A lone tyrosine on a loop is the landmark of this site on small ribosomal subunit protein eS6 from the Asgard group. It follows a glycine and a short helical stretch, with two adjacent glutamates near the start of that helix.

Target: MSQALEFKLNIGDKKGKAYVKIVKEEQANALIGYKIGQTVQGSLIGLEDWTFIITGGSDRSGFPMRKSVDGPGRKKHLLRGGVGYHPPRKGRRARKSVRGNTISEAIYQINLKVEKEGKKPLEELIGETSS

Starting minibinder, 80 residues: DFFAYVPEVLKQVAKYFNKQERLLAEDIAKNIREGASSEQIMMRMRGLLMMLMKKHPEKREEFMKMLEKMEKLEDELLNQ

The predicted pose of the binder on its target:
């Protein structure tokens, strides 16, 4: 049997405020298949009239999603230097696991930014803010 | 054809939708009109039918046959 489906949504508005919304089951399922960079209609997640862009996320093992990696799977990728990575020797690049750009049941967090503001404030629809 | 069959599945199962499933189905139809990939559409259709099978276990075999046909059509599309 499948485990219950749940995502933690980290929503950033245009003013720089952050919101957290937990979506479960049917609302979470509506996000399956979407990719980083795509626009999501807020009605699918109970946020009527708002739209959002998926900017990233992480899987349940903590591996970050990467826009450039197609599919829902995890892959080892050659990393360019910079992001906390310093190759110990000149030679082969280190391979590090990343999560693909597509939302699946394996995802834990999804980062959204507001694309189009809705009629009701997010504070009212969500009921709290994280600032 | 995969993209022709998916709307037929949506029509056939529409009588089982609650509000959320209707919203998801409409969004999938929008994805098709906007040229979304067969892989994205298949992932989303699988999610929809799995939800319906959970709520309607007596229809599981029927919905599984629809999934299998969509998967076959997608495979044919991707391997051509």
């Amino acid at each position: 049997m499948s485990q219950a489906l749940e995502f933690k949504l980290n929503i950033g508005d245009k003013k720089g405020k952050a919101y957290v919304k937990i979506v479960k089951e049917e609302q979470a399922n509506a996000l399956i298949g979407y990719k980083i960079g795509q626009t999501v209609q807020g009605s699918l997640i109970g946020l009527e009239d708002w739209t959002f862009i998926i900017t990233g996320g992480s899987d349940r093992s903590g591996f970050p999603m990467r826009k450039s990696v197609d599919g829902p799977g995890r892959k080892k990728h050659l990393l360019r230097g910079g992001v906390g990575y310093h190759p110990p020797r000149k030679g082969r690049r280190a391979r590090k696991s990343v999560r693909g750009n597509t939302i699946s049941e394996a995802i834990y967090q999804i980062n959204l930014k507001v694309e189009k503001e809705g009629k009701k404030p997010l504070e009212e629809l969500i009921g709290e803010t994280s600032s | 054809d995969f993209f022709a069959y998916v709307p037929e599945v949506l029509k056939q199962v529409a009588k089982y939708f609650n509000k959320q499933e209707r919203l998801l189905a409409e969004d999938i139809a929008k994805n098709i009109r906007e040229g979304a990939s067969s892989e994205q559409i298949m992932m989303r259709m699988r999610g929809l039918l799995m939800m319906l099978m959970k709520k309607h276990p007596e229809k599981r075999e029927e919905f599984m046959k629809m999934l299998e046909k969509m998967e076959k059509l997608e495979d044919e599309l991707l391997n051509q």

The structures and binding outcomes here are all computational estimates, and none has been measured. Every mutation is in the binder, and each step is compared with the current lead, initially the starting design.

## Step 1: position 21

With p.Glu21Leu, predicted affinity increases, and the variant becomes the current lead. Glu21, on the binder's second helix, sits close to the target's Glu26, putting two negative charges together. Leucine makes no lasting target contact here, so the gain probably comes from removing repulsion.

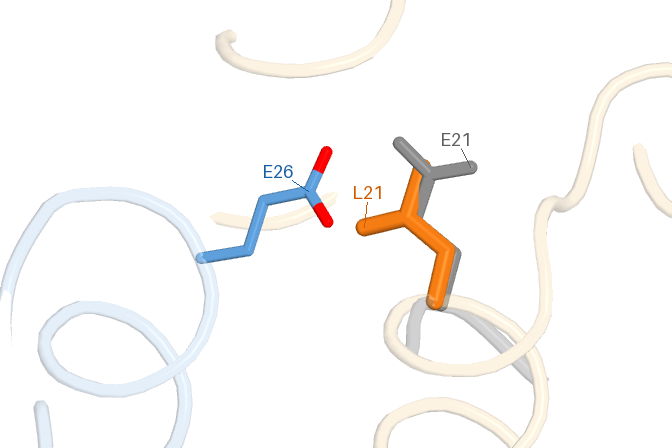
The p.Glu21Leu mutation beside target Glu26, with the old side chain gray, the new one orange and the target blue. Each close-up shows one of several predicted models, with close polar atoms joined by dashes; the discussion ignores those that don't recur across predictions.

## Step 2: position 54

The mutation p.Lys54Met decreases predicted affinity and is dropped. Lys54, on the binder's third helix, forms a salt bridge with target Glu25. Methionine is similarly long but uncharged and finds no stable partner, which suggests that the charge is what counts.

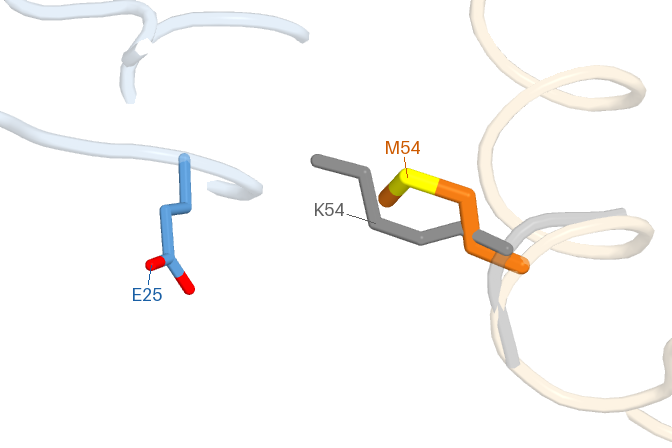
The p.Lys54Met mutation near target Glu25.

## Step 3: position 30

After p.Lys30Arg, predicted affinity is about the same, so the lead stands. On the second helix, lysine only grazes target Gln41, whereas arginine rests against it and hydrogen bonds to target Tyr34. Meanwhile binder Arg44 loses its hydrogen bond to the backbone of target Ile32, possibly cancelling the benefit.

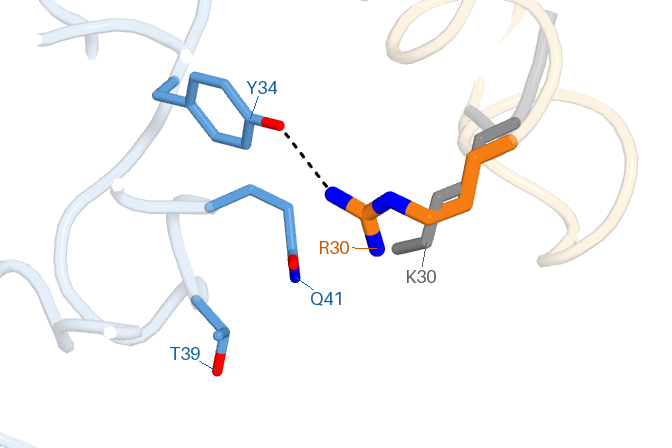
The p.Lys30Arg mutation with target Tyr34, Thr39 and Gln41.

## Step 4: positions 19 and 31

Combining p.Lys19Leu/p.Asn31Asp decreases predicted affinity sharply, and neither is kept. In the lead, these second-helix residues lightly touch target Glu48 and Tyr34, respectively. The variant cannot be placed reliably, so contacts offer no explanation. A more negative binder may suit this acidic site poorly, but the two mutations cannot be separated.

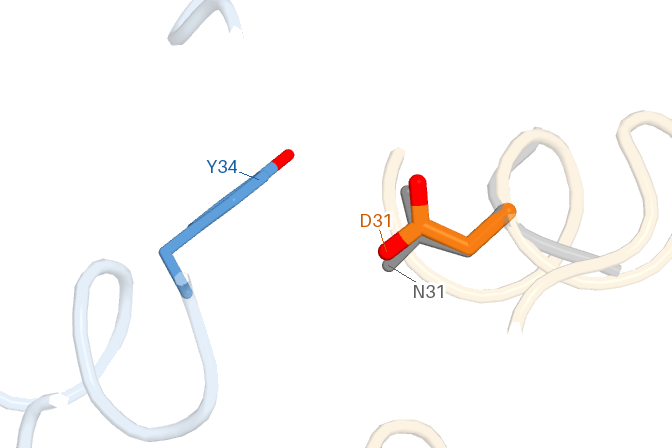
The p.Asn31Asp mutation near target Tyr34, overlaid on the earlier design's pose.

## Step 5: position 23

For p.Leu23Asn, the decrease in predicted affinity is large, and leucine stays. Both side chains only brush target Ser43 and Leu44. Binder Lys19 gains a salt bridge to target Glu48, while binder Arg44 loses a hydrogen bond to target Tyr34. That trade hardly explains the drop; perhaps asparagine, a poor helix former, unsettles the second helix.

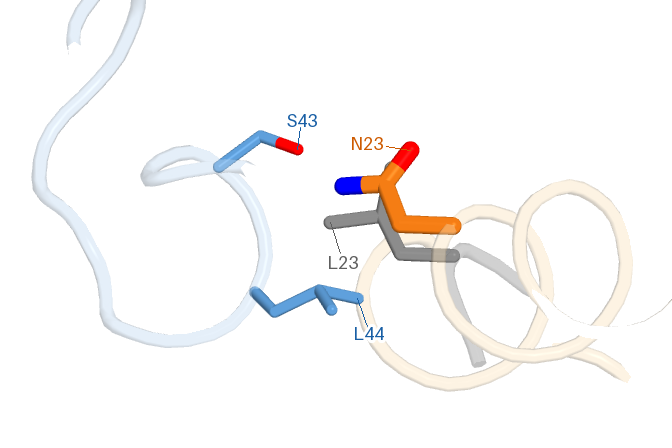
The p.Leu23Asn mutation beside target Ser43 and Leu44.

## Step 6: positions 30 and 31

The pair p.Lys30Arg/p.Asn31Gln leaves predicted affinity essentially level and is not adopted. Both new side chains retain their predecessors' chemistry and merely skim target Tyr34. Binder Arg44 loses hydrogen bonds to target Tyr34 and the Ile32 backbone, with no evident net cost.

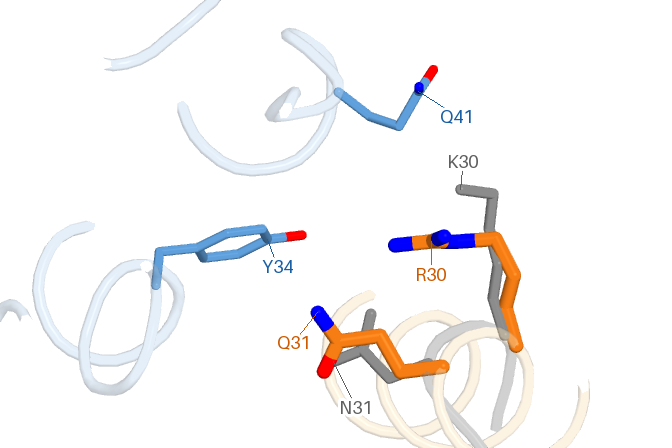
The p.Lys30Arg/p.Asn31Gln mutations with target Tyr34 and Gln41.

## Step 7: positions 24 and 31

With p.Leu24Asn/p.Asn31Met, predicted affinity decreases, so the lead is unchanged. Binder Asn24 keeps leucine's contact with target Ala30 and adds a hydrogen bond to the Glu26 backbone, but Met31 has no consistent partner. Binder Arg44 gives up its contacts with target Tyr34 and leans on Ala30, while binder Leu21 meets target Glu26. Losing the tyrosine contacts may outweigh those gains, and either mutation could be responsible.

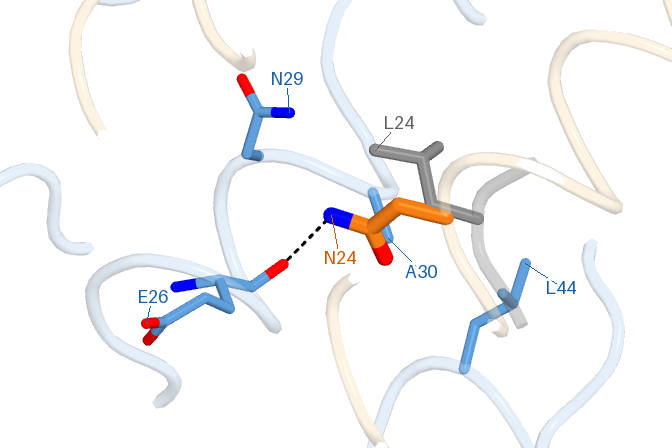
The p.Leu24Asn mutation among target Glu26, Asn29, Ala30 and Leu44.

## Step 8: positions 40 and 51

Introducing p.Gln40Met/p.Met51Leu increases predicted affinity, and both third-helix mutations join the current lead. Gln40 hydrogen bonds to target Gln38 and the Gly33 backbone; Met40 instead lies against Gly33 and Tyr34. Leu51 keeps contact with target Glu26 and Asn29 but leaves Glu25.

Binder Asn31 also gains a hydrogen bond to target Tyr34, and binder Leu21 settles against target Glu26. A flexible, nonpolar methionine plausibly suits the surface formed by glycine and an aromatic ring, though the credit belongs to the pair.

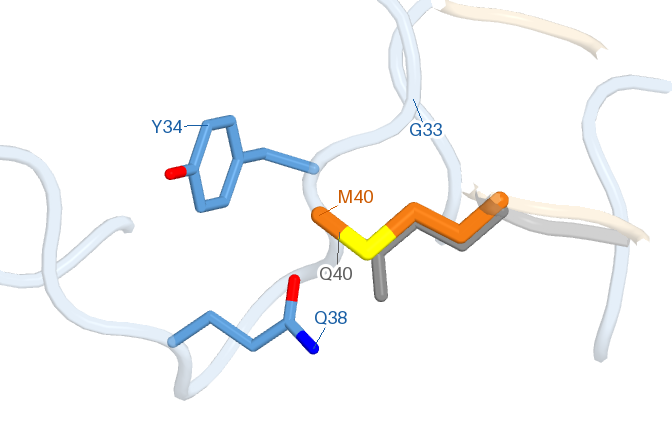
The p.Gln40Met mutation with target Gly33, Tyr34 and Gln38.

## Step 9: positions 40 and 51 again

Under p.Met40Leu/p.Leu51Phe, predicted affinity decreases steeply, and both are discarded. The shorter, branched Leu40 touches target Gly33 but misses Tyr34, while Phe51 trades target Asn29 for Glu25. Binder Asn31 loses its bond to the tyrosine, and binder Met43 and Arg44 lose contacts with target Ile32, suggesting a disturbed fit along the loop.

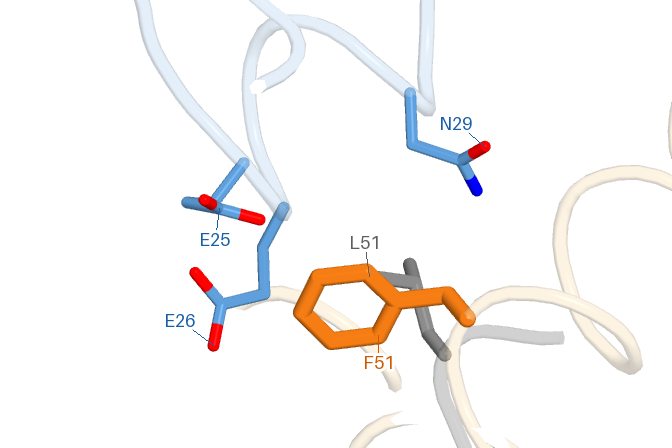
The p.Leu51Phe mutation near target Glu25, Glu26 and Asn29.

## Step 10: position 51

On its own, p.Leu51Phe decreases predicted affinity, so Leu51 remains. The bulky ring again contacts target Glu25 and Glu26 rather than Asn29. The backbone of binder Gly47 gains a hydrogen bond to target Asn29, but binder Lys55 loses its salt bridge to target Glu26. The drop is smaller than in step 9, implying that Leu40 adds its own cost there.

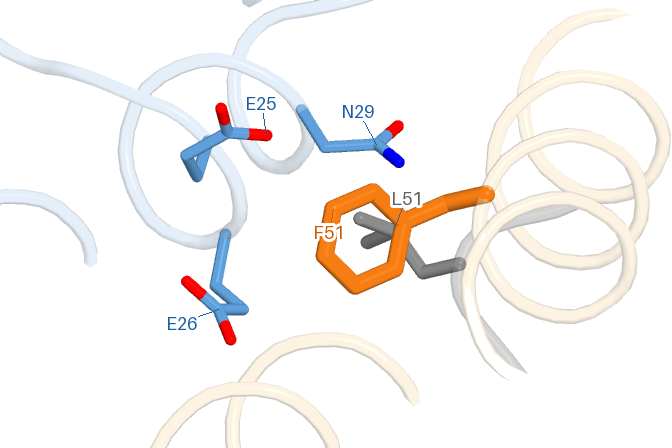
The single p.Leu51Phe mutation with target Glu25, Glu26 and Asn29.

## Step 11: positions 24 and 47

With p.Leu24Phe/p.Gly47Ala comes an increase in predicted affinity, making this the current lead. Phe24 covers target Asn29 as well as Ala30. On the third helix, Gly47 scarcely reaches target Asn29, whereas Ala47 nestles against Ile32. Alanine also favors helices more than glycine does, although this step isolates neither mutation.

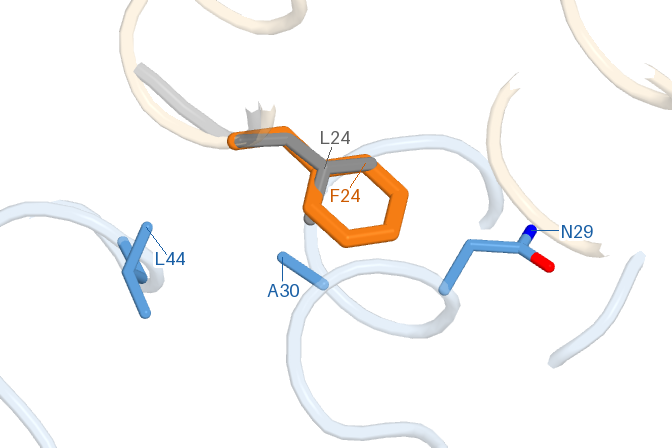
The p.Leu24Phe mutation beside target Asn29, Ala30 and Leu44.

## Step 12: positions 19 and 30

The double mutation p.Lys19Gln/p.Lys30Met makes little difference to predicted affinity and is set aside. Gln19 loses a faint contact with target Glu48, and Met30 brushes target Tyr34 instead of Gln41. Both lysines appear peripheral, so losing Lys19's charge is unlikely to explain step 4 by itself.

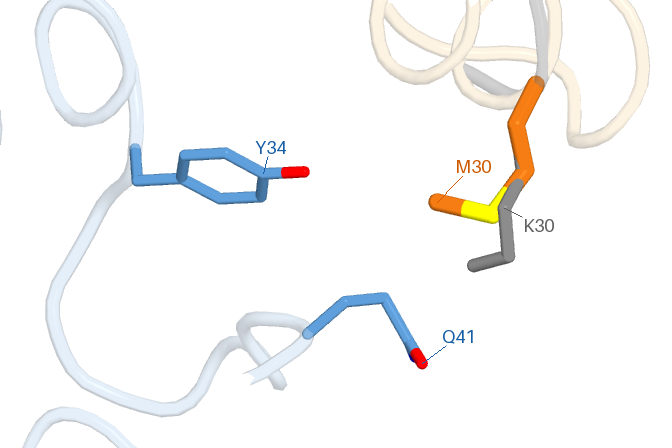
The p.Lys30Met mutation near target Tyr34 and Gln41.

## Step 13: positions 23 and 44

After p.Leu23Lys/p.Arg44Tyr, predicted affinity decreases greatly, and the lead holds. Binder Arg44 normally lies against target Tyr34 and hydrogen bonds to the backbone of Ala30 and Ile32, an arrangement tyrosine is unlikely to reproduce. However, the variant has no trustworthy bound structure, and a charge replacing binder Leu23 could also hurt.

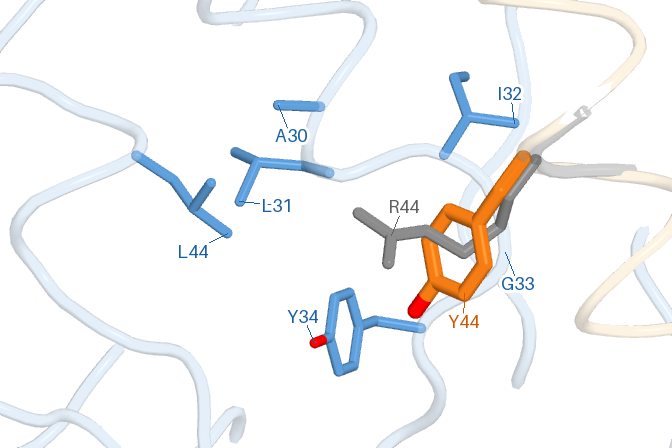
The p.Arg44Tyr mutation overlaid on the earlier design's pose, with target Ala30 through Tyr34 and Leu44.

## Step 14: position 24

With p.Phe24Thr, predicted affinity holds roughly steady, and the lead keeps Phe24. Threonine retains contact with target Ala30 but not Asn29. New hydrogen bonds link binder Arg44 to target Tyr34 and the binder's Ala47 backbone to target Asn29, perhaps compensating. The ring seems dispensable, hinting that Ala47 matters in step 11.

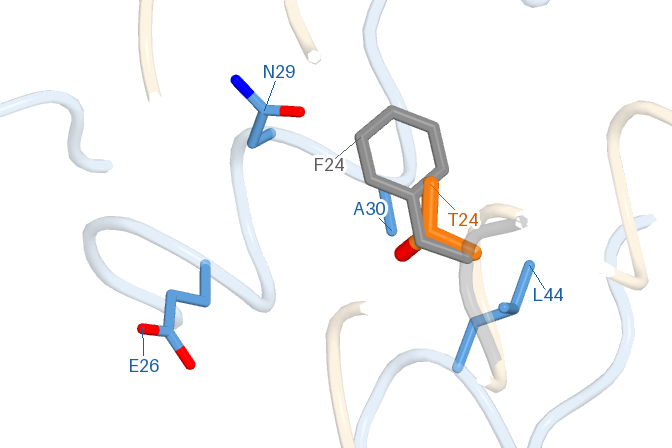
The p.Phe24Thr mutation among target Glu26, Asn29, Ala30 and Leu44.

## Step 15: position 44

Alone, p.Arg44Met decreases predicted affinity severely and is rejected. No dependable binding arrangement emerges. Methionine offers a long nonpolar chain but cannot donate arginine's hydrogen bonds to the backbone of target Ala30 and Ile32, so the charged guanidinium group probably anchors the interface.

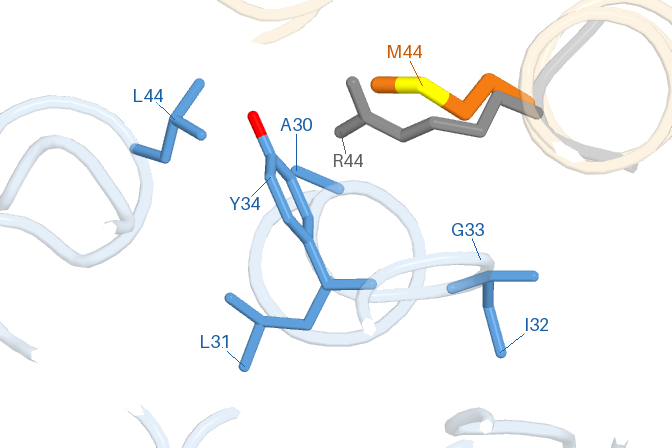
The p.Arg44Met mutation laid onto the earlier design's pose, with target Ala30 through Tyr34 and Leu44.

## Step 16: position 54 again

For p.Lys54Arg, predicted affinity is effectively unchanged, and lysine is retained. Both residues form the salt bridge to target Glu25. Together with step 2, this suggests that positive charge matters more here than side-chain shape.

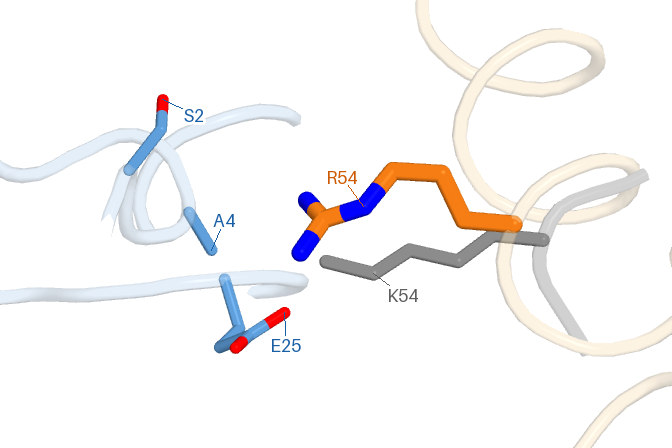
The p.Lys54Arg mutation with target Ser2, Ala4 and Glu25.

## What this target wants

The best design is the lead from step 11, carrying p.Glu21Leu/p.Leu24Phe/p.Gln40Met/p.Gly47Ala/p.Met51Leu. Its predicted affinity is far above the starting design's, and its interface is modelled with confidence.

Final sequence: DFFAYVPEVLKQVAKYFNKQLRLFAEDIAKNIREGASSEMIMMRMRALLMLLMKKHPEKREEFMKMLEKMEKLEDELLNQ

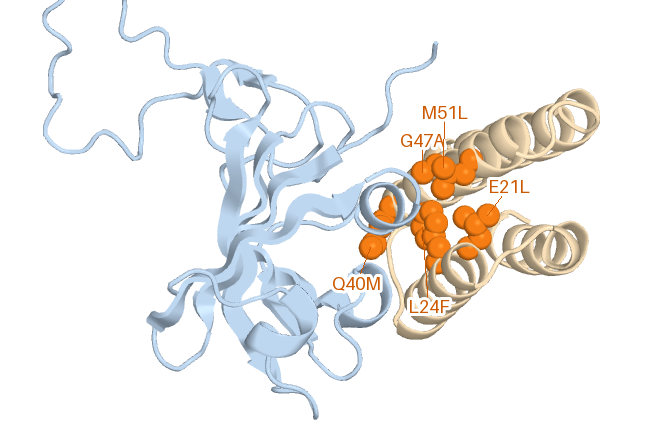
The whole final complex, with the target pale blue, the binder pale orange and side chains that differ from the start as orange spheres.

The predictions favor arginine at binder position 44, bonding to the target backbone beside Tyr34. Around it, they favor nonpolar Met40, Met43 and a small Ala47 against the target's Ile32 to Tyr34 loop, with Leu51 against the neighboring helix. From the binder's second helix, Asp27 and Asn31 hydrogen bond to the tyrosine, though Asp27, like Met43, is never varied.

Near the target's glutamates, the predictions prefer lysine or arginine at binder position 54 and neutral leucine over glutamate at 21. Position 24 accepts phenylalanine or threonine, and 30 is tolerant. The changes to avoid are replacing Arg44, removing the charge at 54, putting phenylalanine at 51 and making Leu23 polar, however slight its contact with the target looks.